# Editing a minibinder against a DUF1330 protein

The binder covered a mostly helical surface of its target, a DUF1330 domain-containing protein from Alphaproteobacteria. This patch mixed charged and polar side chains with tyrosine, valine, alanine and histidine, and was bordered by loops and a strand. The 82-residue minibinder faced it mainly with its β-strands. All structures and outcomes here were computed, and none was measured in an assay.

Target sequence: MPKGYWVSAHRNLPDTDKYEAYAKLAVPAIEKNGGRFLVRSVTETAVENGLTGFRTVVIEFNSYEQAVAAYHSESYQNAVKELGGTQDRDFRIIEGN

Starting binder: NKFYLTRLSSNIYVLKAYDEEKGSFPDEVFVGRRRGNYITFFVFIDGKEYTKEYKLKSPDSDDEEEILEAFKEFIEEVEKLQ

In silico complex, binder last:
């Protein structure tokens, strides 16, 4: 069964306190929903139109459907509320090979 | 319970069951993925995955009521397995 992925390239630095509050809720929500962090770091190298200095996050799920469900879960959406709409993320939910 | 269906794309649906007694949604979210005349529902609960495929009568936009009826059937089957 192909895996599912969150691929999120940040385009800004959110408010530090809001991001910390978000992450405190988001990490447990992601893990509860079967997510595994493969990448979570600041991008140091970008080519073409990519951006450096912001986070890139890649999270693996056992299926595409699980990745979609995890994003829409109440626990993850409660975490998103802590960002207050201040985030700018190129956030994709995609099926692997 | 009240049921909410959101279409994310041509073949992907997010479905939620509002618990009227608690006045809230449970954490679990259902996903419907359509392939031709079939829709497969999925939910992840307490570390376990539940999934089942249903045959639809029509591939067009008039099928949203049919999708919701199949979803209600799926919810009942998942509840029996818990």
């Amino acid at each position: 069964m192909p895996k599912g992925y969150w691929v999120s390239a940040h385009r800004n630095l959110p408010d530090t306190d809001k991001y910390e509050a978000y992450a405190k809720l988001a990490v447990p929500a992601i893990e509860k929903n079967g997510g595994r962090f493969l990448v979570r770091s600041v991008t140091e190298t970008a080519v073409e139109n990519g951006l450096t200095g912001f986070r890139t996050v890649v999270i693996e799920f056992n299926s595409y459907e699980q990745a979609v469900a995890a994003y829409h879960s109440e626990s993850y959406q409660n975490a998103v509320k802590e960002l207050g709409g201040t985030q700018d993320r190129d956030f994709r939910i995609i099926e692997g090979n | 319970n009240k049921f909410y269906l959101t279409r994310l794309s041509s073949n992907i649906y997010v479905l939620k069951a509002y618990d009227e007694e608690k006045g809230s949604f449970p954490d679990e979210v259902f996903v419907g993925r359509r392939r031709g005349n079939y829709i497969t529902f999925f939910v992840f609960i307490d570390g376990k995955e539940y999934t089942k495929e249903y045959k639809l009568k029509s591939p067009d936009s008039d099928d949203e009521e049919e999708i919701l009826e199949a979803f209600k059937e799926f919810i009942e089957e998942v509840e029996k397995l818990q």

In the starting model, binder Leu8, Val14 and Val29 gathered around target His72, while binder Val31, Phe42 and Phe44 lay along the helix from target Glu65 to Ala69. Binder Lys16, Asp27 and Arg33 supplied salt bridges. At each step, a script edited the best design so far, called the reference.

## Step 1. Leu8Val/Asp27Leu

As a variant of the reference, Leu8Val/Asp27Leu was predicted to be about as effective a binder. Shortening position 8, in strand 1, left it only grazing target His72. In the loop, leucine lost the salt bridge from Asp27 to target Lys32 and its hydrogen bonds to target Glu74 and Ser75. Binder Lys16 also lost its hydrogen bond to the His72 backbone. These losses did not explain the unchanged outcome, and neither edit was kept.

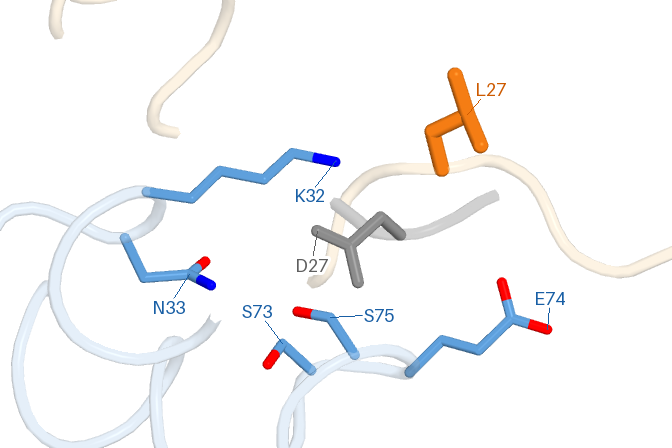
Asp27Leu near target Lys32, Glu74 and Ser75, with the old side chain in gray, the new one in orange and target residues in blue. In every panel, a dashed line is a polar contact in that particular model; only those that persist from model to model count as bonds in the text.

## Step 2. Asp27Val

In this binder, Asp27Val reduced predicted binding and was dropped. Valine, which can form neither a salt bridge nor side-chain hydrogen bonds, made no lasting target contact. Binder Lys16 traded its hydrogen bond for packing on target His72, and binder Phe44 left target Gly34. Losing the aspartate's polar network may have contributed, although the same loss had been tolerated in step 1.

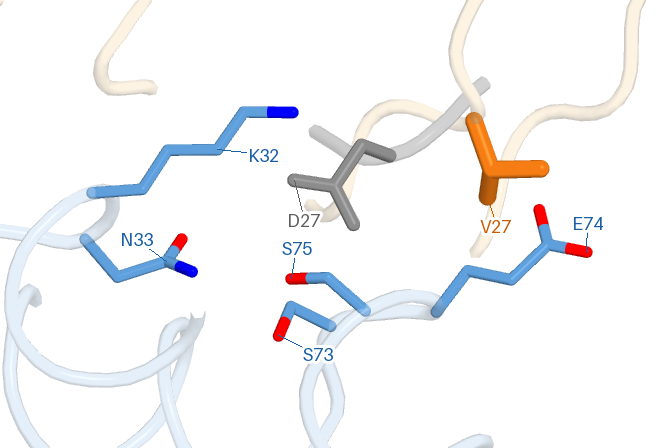
Asp27Val beside target Lys32, Asn33 and Ser73 to Ser75.

## Step 3. Glu79Lys

The modelled interface after Glu79Lys was plausibly as stable as before. The edit reversed a charge on the binder's helix, where neither side chain engaged the target. Glu79 stayed.

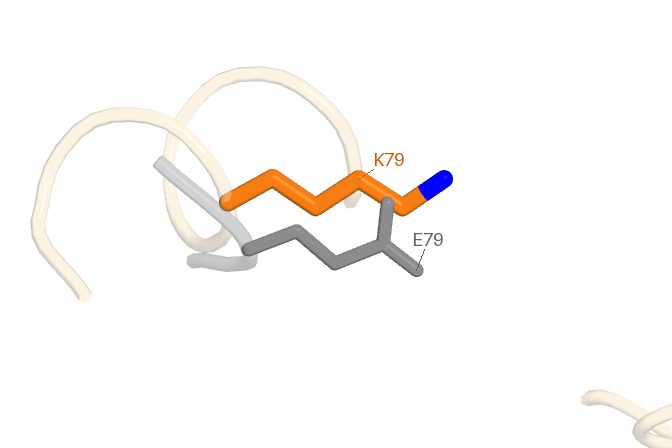
Glu79Lys, with no target residue close enough to be drawn.

## Step 4. Pro59Ala/Glu77Lys

The complex with the Pro59Ala/Glu77Lys variant was predicted to hold about as tightly as the reference. Binder position 59 sat in a loop and position 77 in the helix, both without steady target contact before or after. The pair was set aside.

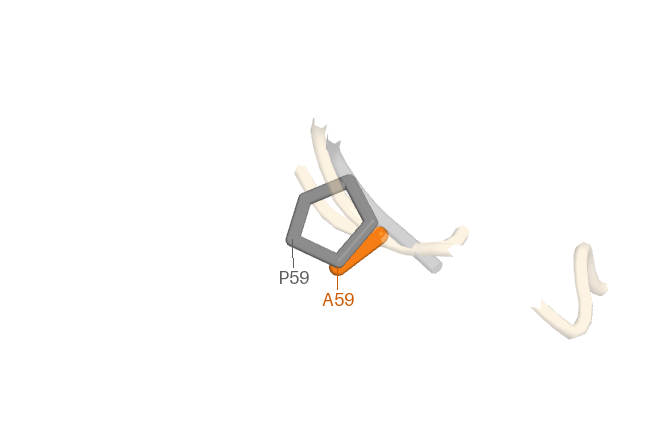
Pro59Ala, with no target residue near enough to show.

## Step 5. Val14His

Val14His was predicted to be a far weaker binder than the reference and was discarded. Val14, in strand 2, had packed against target His72. With histidine there, no reliable bound arrangement emerged, so new contacts could not be read. A larger, polar ring probably fitted poorly in a space that suited a branched hydrocarbon.

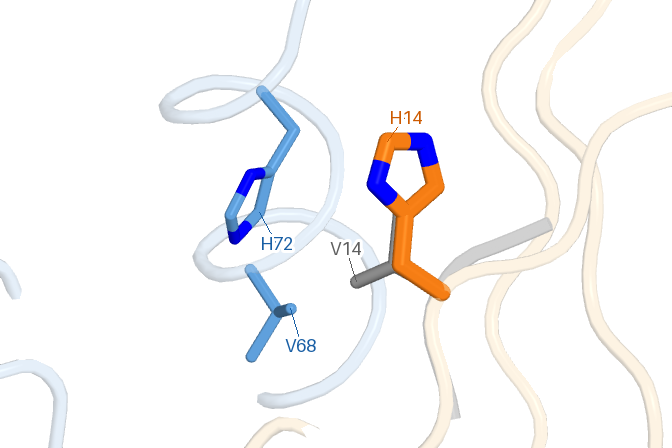
Val14His next to target Val68 and His72.

## Step 6. Phe25Leu

Phe25Leu left predicted binding essentially unaltered. The phenylalanine in strand 3 had rested against target Glu74, which the smaller leucine only brushed. That packing appeared to contribute little, and the reference was retained.

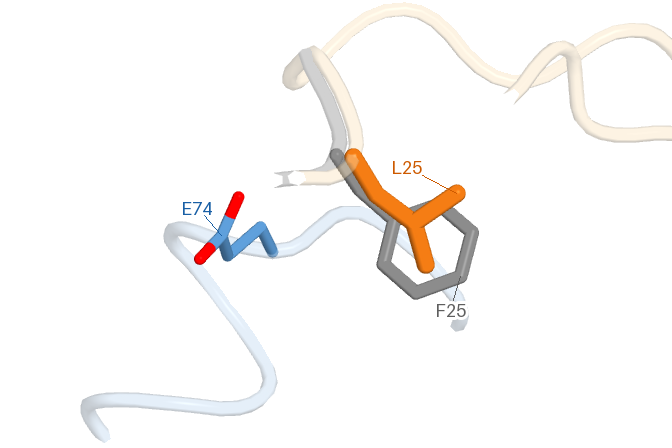
Phe25Leu beside target Glu74.

## Step 7. Phe25Lys

After Phe25Lys, the computed interface was plausibly about as stable as before. Despite its opposite charge, lysine formed no persistent contact with target Glu74. Binder Asp27 gained packing on target Ser73, while binder Phe44 lost target Gly34. Together with step 6, this suggested that position 25 did not need an aromatic ring. The edit was not adopted.

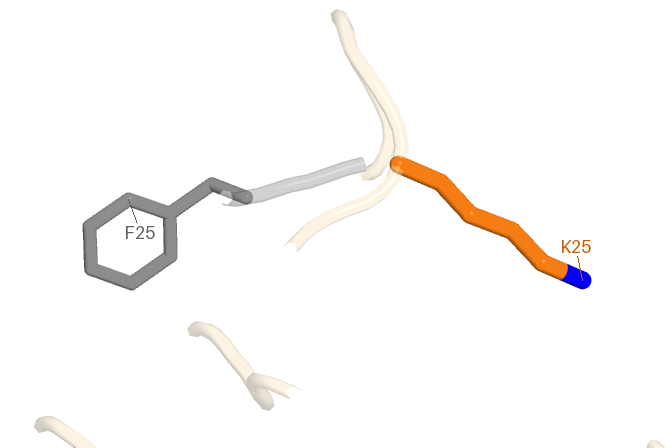
Phe25Lys, with the old binder laid onto the new pose and no target residue close enough to be drawn.

## Step 8. Pro26Leu

The Pro26Leu complex was predicted to bind more tightly, and this variant became the reference. Both residues at this loop position made only glancing contact with target Glu74, so the contacts did not account for the gain. Removing proline's backbone constraint might have helped the loop carrying binder Asp27 to settle.

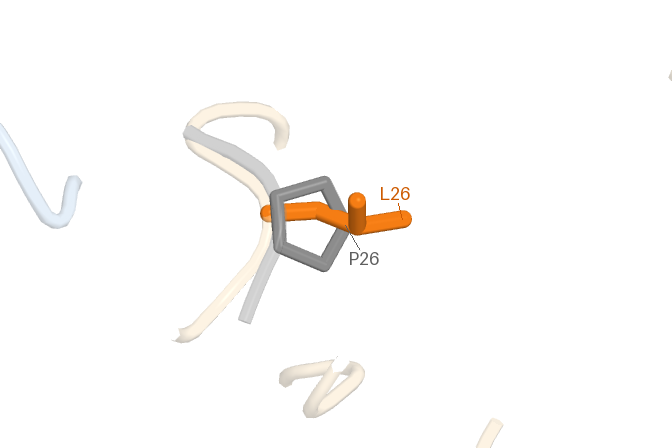
Pro26Leu, with no target residue within drawing distance.

## Step 9. Val14Ile/Thr40Lys

Val14Ile/Thr40Lys was a stronger predicted binder than the reference, and both edits were carried forward. Isoleucine preserved the packing on target His72, adding a carbon while staying nonpolar and β-branched, unlike the histidine of step 5. In strand 5, Lys40 just reached target Met1, where threonine had made no steady contact. A fuller fit against His72 was a possible explanation, but neither edit was tested alone.

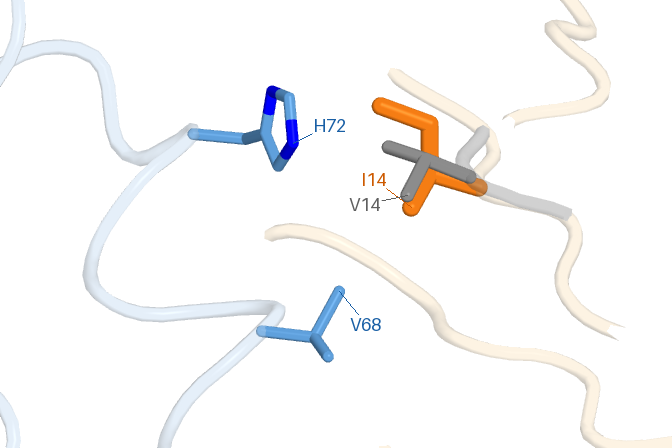
Val14Ile next to target Val68 and His72.

## Step 10. Lys16Phe/Arg33Lys/Phe44Met

In this binder, Lys16Phe/Arg33Lys/Phe44Met sharply reduced predicted binding. In strand 2, Phe16 packed on target His72 but could not replace the lysine's hydrogen bond to its backbone. In strand 4, Arg33 had formed salt bridges with target Glu65 and Glu95. Lysine kept the Glu95 bridge, merely packed on Glu65 and lost target Tyr64, perhaps because it lacks arginine's broad, flat charged group.

In strand 5, Met44 retained target Asn33 but lost Gln66. Binder Phe42 gained packing on target Ala69, yet contacts had thinned at several sites, and no single edit could be blamed. None was kept.

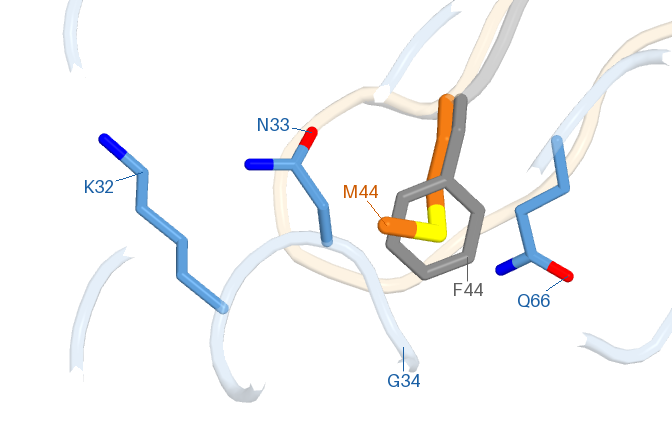
Phe44Met among target Lys32, Asn33, Gly34 and Gln66.

## Step 11. Glu76Lys

The interface after Glu76Lys was computed to be plausibly as stable as before. As in steps 3 and 4, a charge reversal on the binder's helix neither made nor broke a target contact. The reference stood.

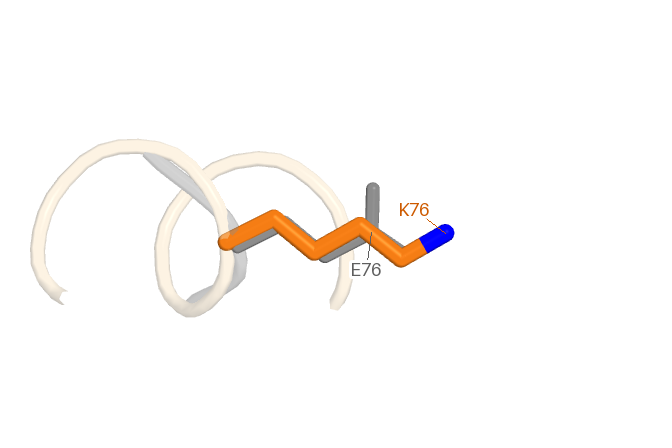
Glu76Lys, with no target residue close enough to appear.

## Step 12. Ile14Val/Lys16Gln/Lys40Ile/Phe42Asp

The complex with Ile14Val/Lys16Gln/Lys40Ile/Phe42Asp was predicted to bind far less tightly, and the variant was dropped. Val14 still packed on target His72, and Gln16 preserved the hydrogen bond to its backbone. Ile40 lost the faint contact with target Met1.

In strand 5, Phe42 had covered target Glu65 and Gln66, whereas aspartate lost Gln66 and brought a negative charge close to Glu65. Binder Arg33 also parted from target Tyr64, and binder Phe44 from target Asn33. Charge repulsion was a likely contributor, though the combined edits prevented a firm assignment.

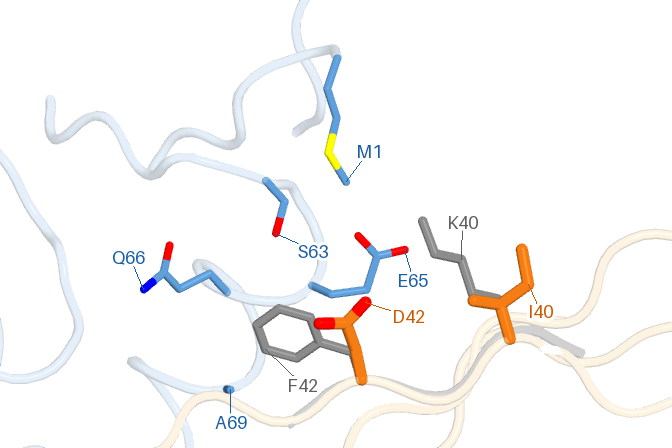
Phe42Asp and Lys40Ile near target Met1, Ser63, Glu65, Gln66 and Ala69.

## Step 13. Phe42Leu

As a variant of the reference, Phe42Leu was a weaker predicted binder and was not retained. Leucine packed on the same target residues, Glu65 and Gln66, so no lost partner explained the decline. Being nonpolar was apparently not enough here. The broad face of a ring may have covered the carbon portions of those side chains more fully.

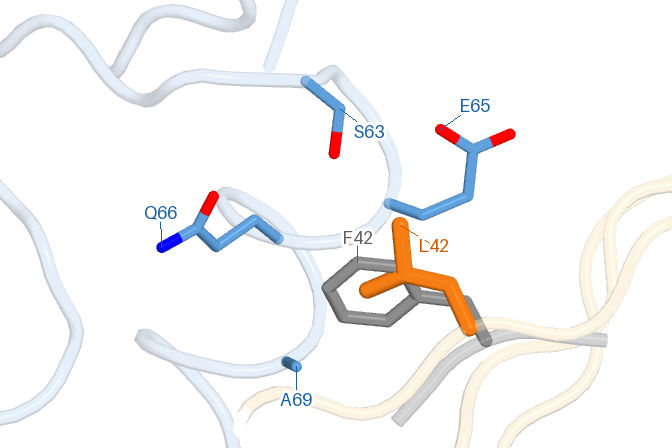
Phe42Leu facing target Ser63, Glu65, Gln66 and Ala69.

## Step 14. Ile12Leu/Ala17Val/Tyr38Glu

Ile12Leu/Ala17Val/Tyr38Glu boosted predicted binding, and all three edits entered the reference. In strand 2, Ile12 had packed on target Tyr64, while leucine, branching farther from the backbone, also reached target Val68. Binder Lys16 gained packing on target His72. Positions 17 and 38, in strands 2 and 5, had no steady target contact in either form. The wider hydrophobic contact offered a reasonable explanation, but indirect effects of the other edits could not be excluded.

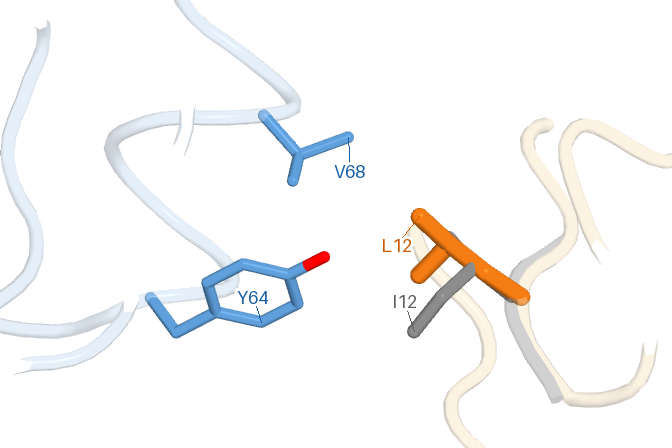
Ile12Leu against target Tyr64 and Val68.

## Step 15. Ser10Glu/Tyr13Trp/Glu49Ala/Lys80Ala

The modelled interface after Ser10Glu/Tyr13Trp/Glu49Ala/Lys80Ala was plausibly more stable, and the variant became the reference. None of the new side chains, in a loop, strand 2, strand 6 and the helix respectively, held a target contact. Glu49Ala even removed a marginal one with target Met1.

The gains appeared at unedited positions: binder Arg35 formed a salt bridge with target Glu95, and binder Phe42 extended onto target Ala69. The benefit therefore seemed indirect and could not be traced to one edit.

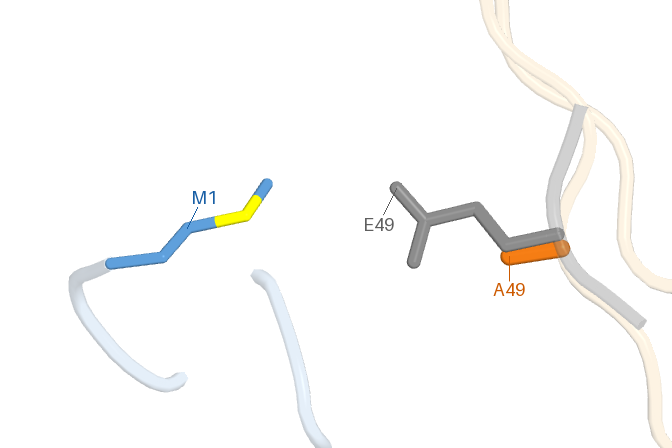
Glu49Ala near target Met1.

## Step 16. Asp27Ser/Val29Ile/Arg35Tyr/Phe42Gln

The Asp27Ser/Val29Ile/Arg35Tyr/Phe42Gln complex was expected to bind much less tightly than the reference. Ser27 lost the aspartate's links to target Lys32, Glu74 and Ser75, while Ile29 preserved the loop's packing on target Ala69 and His72. In strand 4, Tyr35 gave up the salt bridge to target Glu95 and only skimmed it and Glu65. Gln42 hydrogen-bonded to target Ser63 and still packed on Glu65, but lost Gln66 and Ala69.

Binder Lys40 gained a salt bridge with Glu65, while binder Phe25 and Arg33 lost packing on target Glu74 and Glu65, respectively. The new polar contacts apparently could not offset such widespread losses, and the set was discarded.

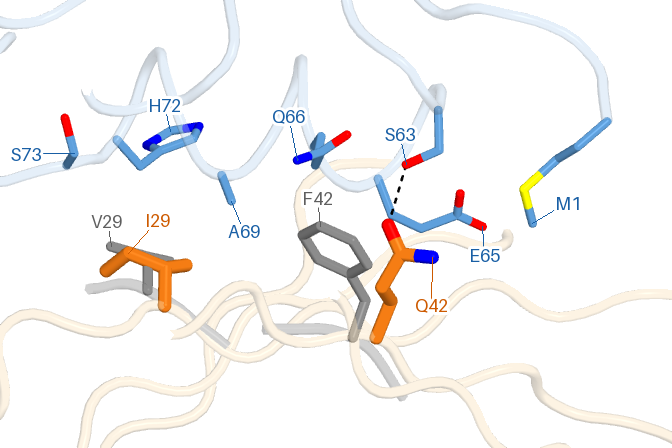
Phe42Gln and Val29Ile along target Ser63, Glu65, Gln66, Ala69 and His72.

## Step 17. Val29Glu

Val29Glu was predicted to be a far weaker binder than the reference and was not kept. Glutamate still packed on target Ala69 and His72 and added Ser73, but its charge sat close to target Glu74. Repulsion, plus the cost of shielding a carboxylate from water, probably outweighed the salt bridges gained between binder Lys16 and Glu74 and between binder Lys40 and target Glu65.

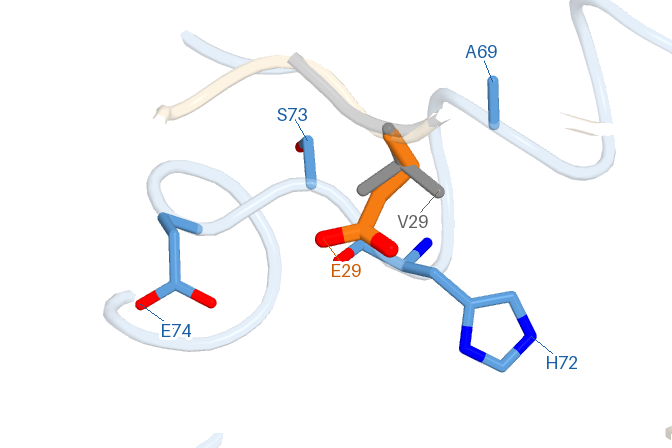
Val29Glu among target Ala69, His72, Ser73 and Glu74.

## The resulting design

The best design was the variant from step 15, which also carried the edits of steps 8, 9 and 14. It was predicted to bind far better than the starting binder, with a confidently modelled interface.

Final binder: NKFYLTRLSENLWILKVYDEEKGSFLDEVFVGRRRGNEIKFFVFIDGKAYTKEYKLKSPDSDDEEEILEAFKEFIEEVEALQ

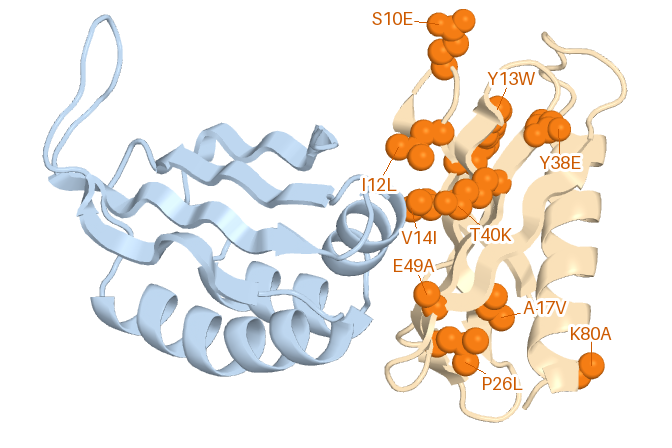
The whole final complex, with the target in pale blue, the binder in pale orange and side chains that differ from the start as orange spheres.

## What this target wants

The predictions favored a nonpolar center. Binder Leu8, Ile14 and Val29 packed around target His72, joined by Lys16, while Leu12 and Val31 covered the stretch from target Tyr64 to Ala69. Position 42 did best with phenylalanine over target Glu65, Gln66 and Ala69. Binder Phe44 lay alongside on target Asn33, Gly34 and Gln66, although it was never changed alone.

Around that center, the favored designs had complementary charges: binder Arg33 and Arg35 toward target Glu65 and Glu95, and binder Asp27 toward target Lys32 and Ser75. The arginines were never tested separately, and the evidence for Asp27 was mixed. Binder position 25 and the helix glutamates tolerated the changes tried, while leucine was preferred to proline at position 26.

The predictions argued against histidine at binder position 14, a smaller side chain at 42, and acidic residues facing the target's glutamates, clearly at 29 and probably at 42. Extra salt bridges did not rescue designs that disturbed the nonpolar center.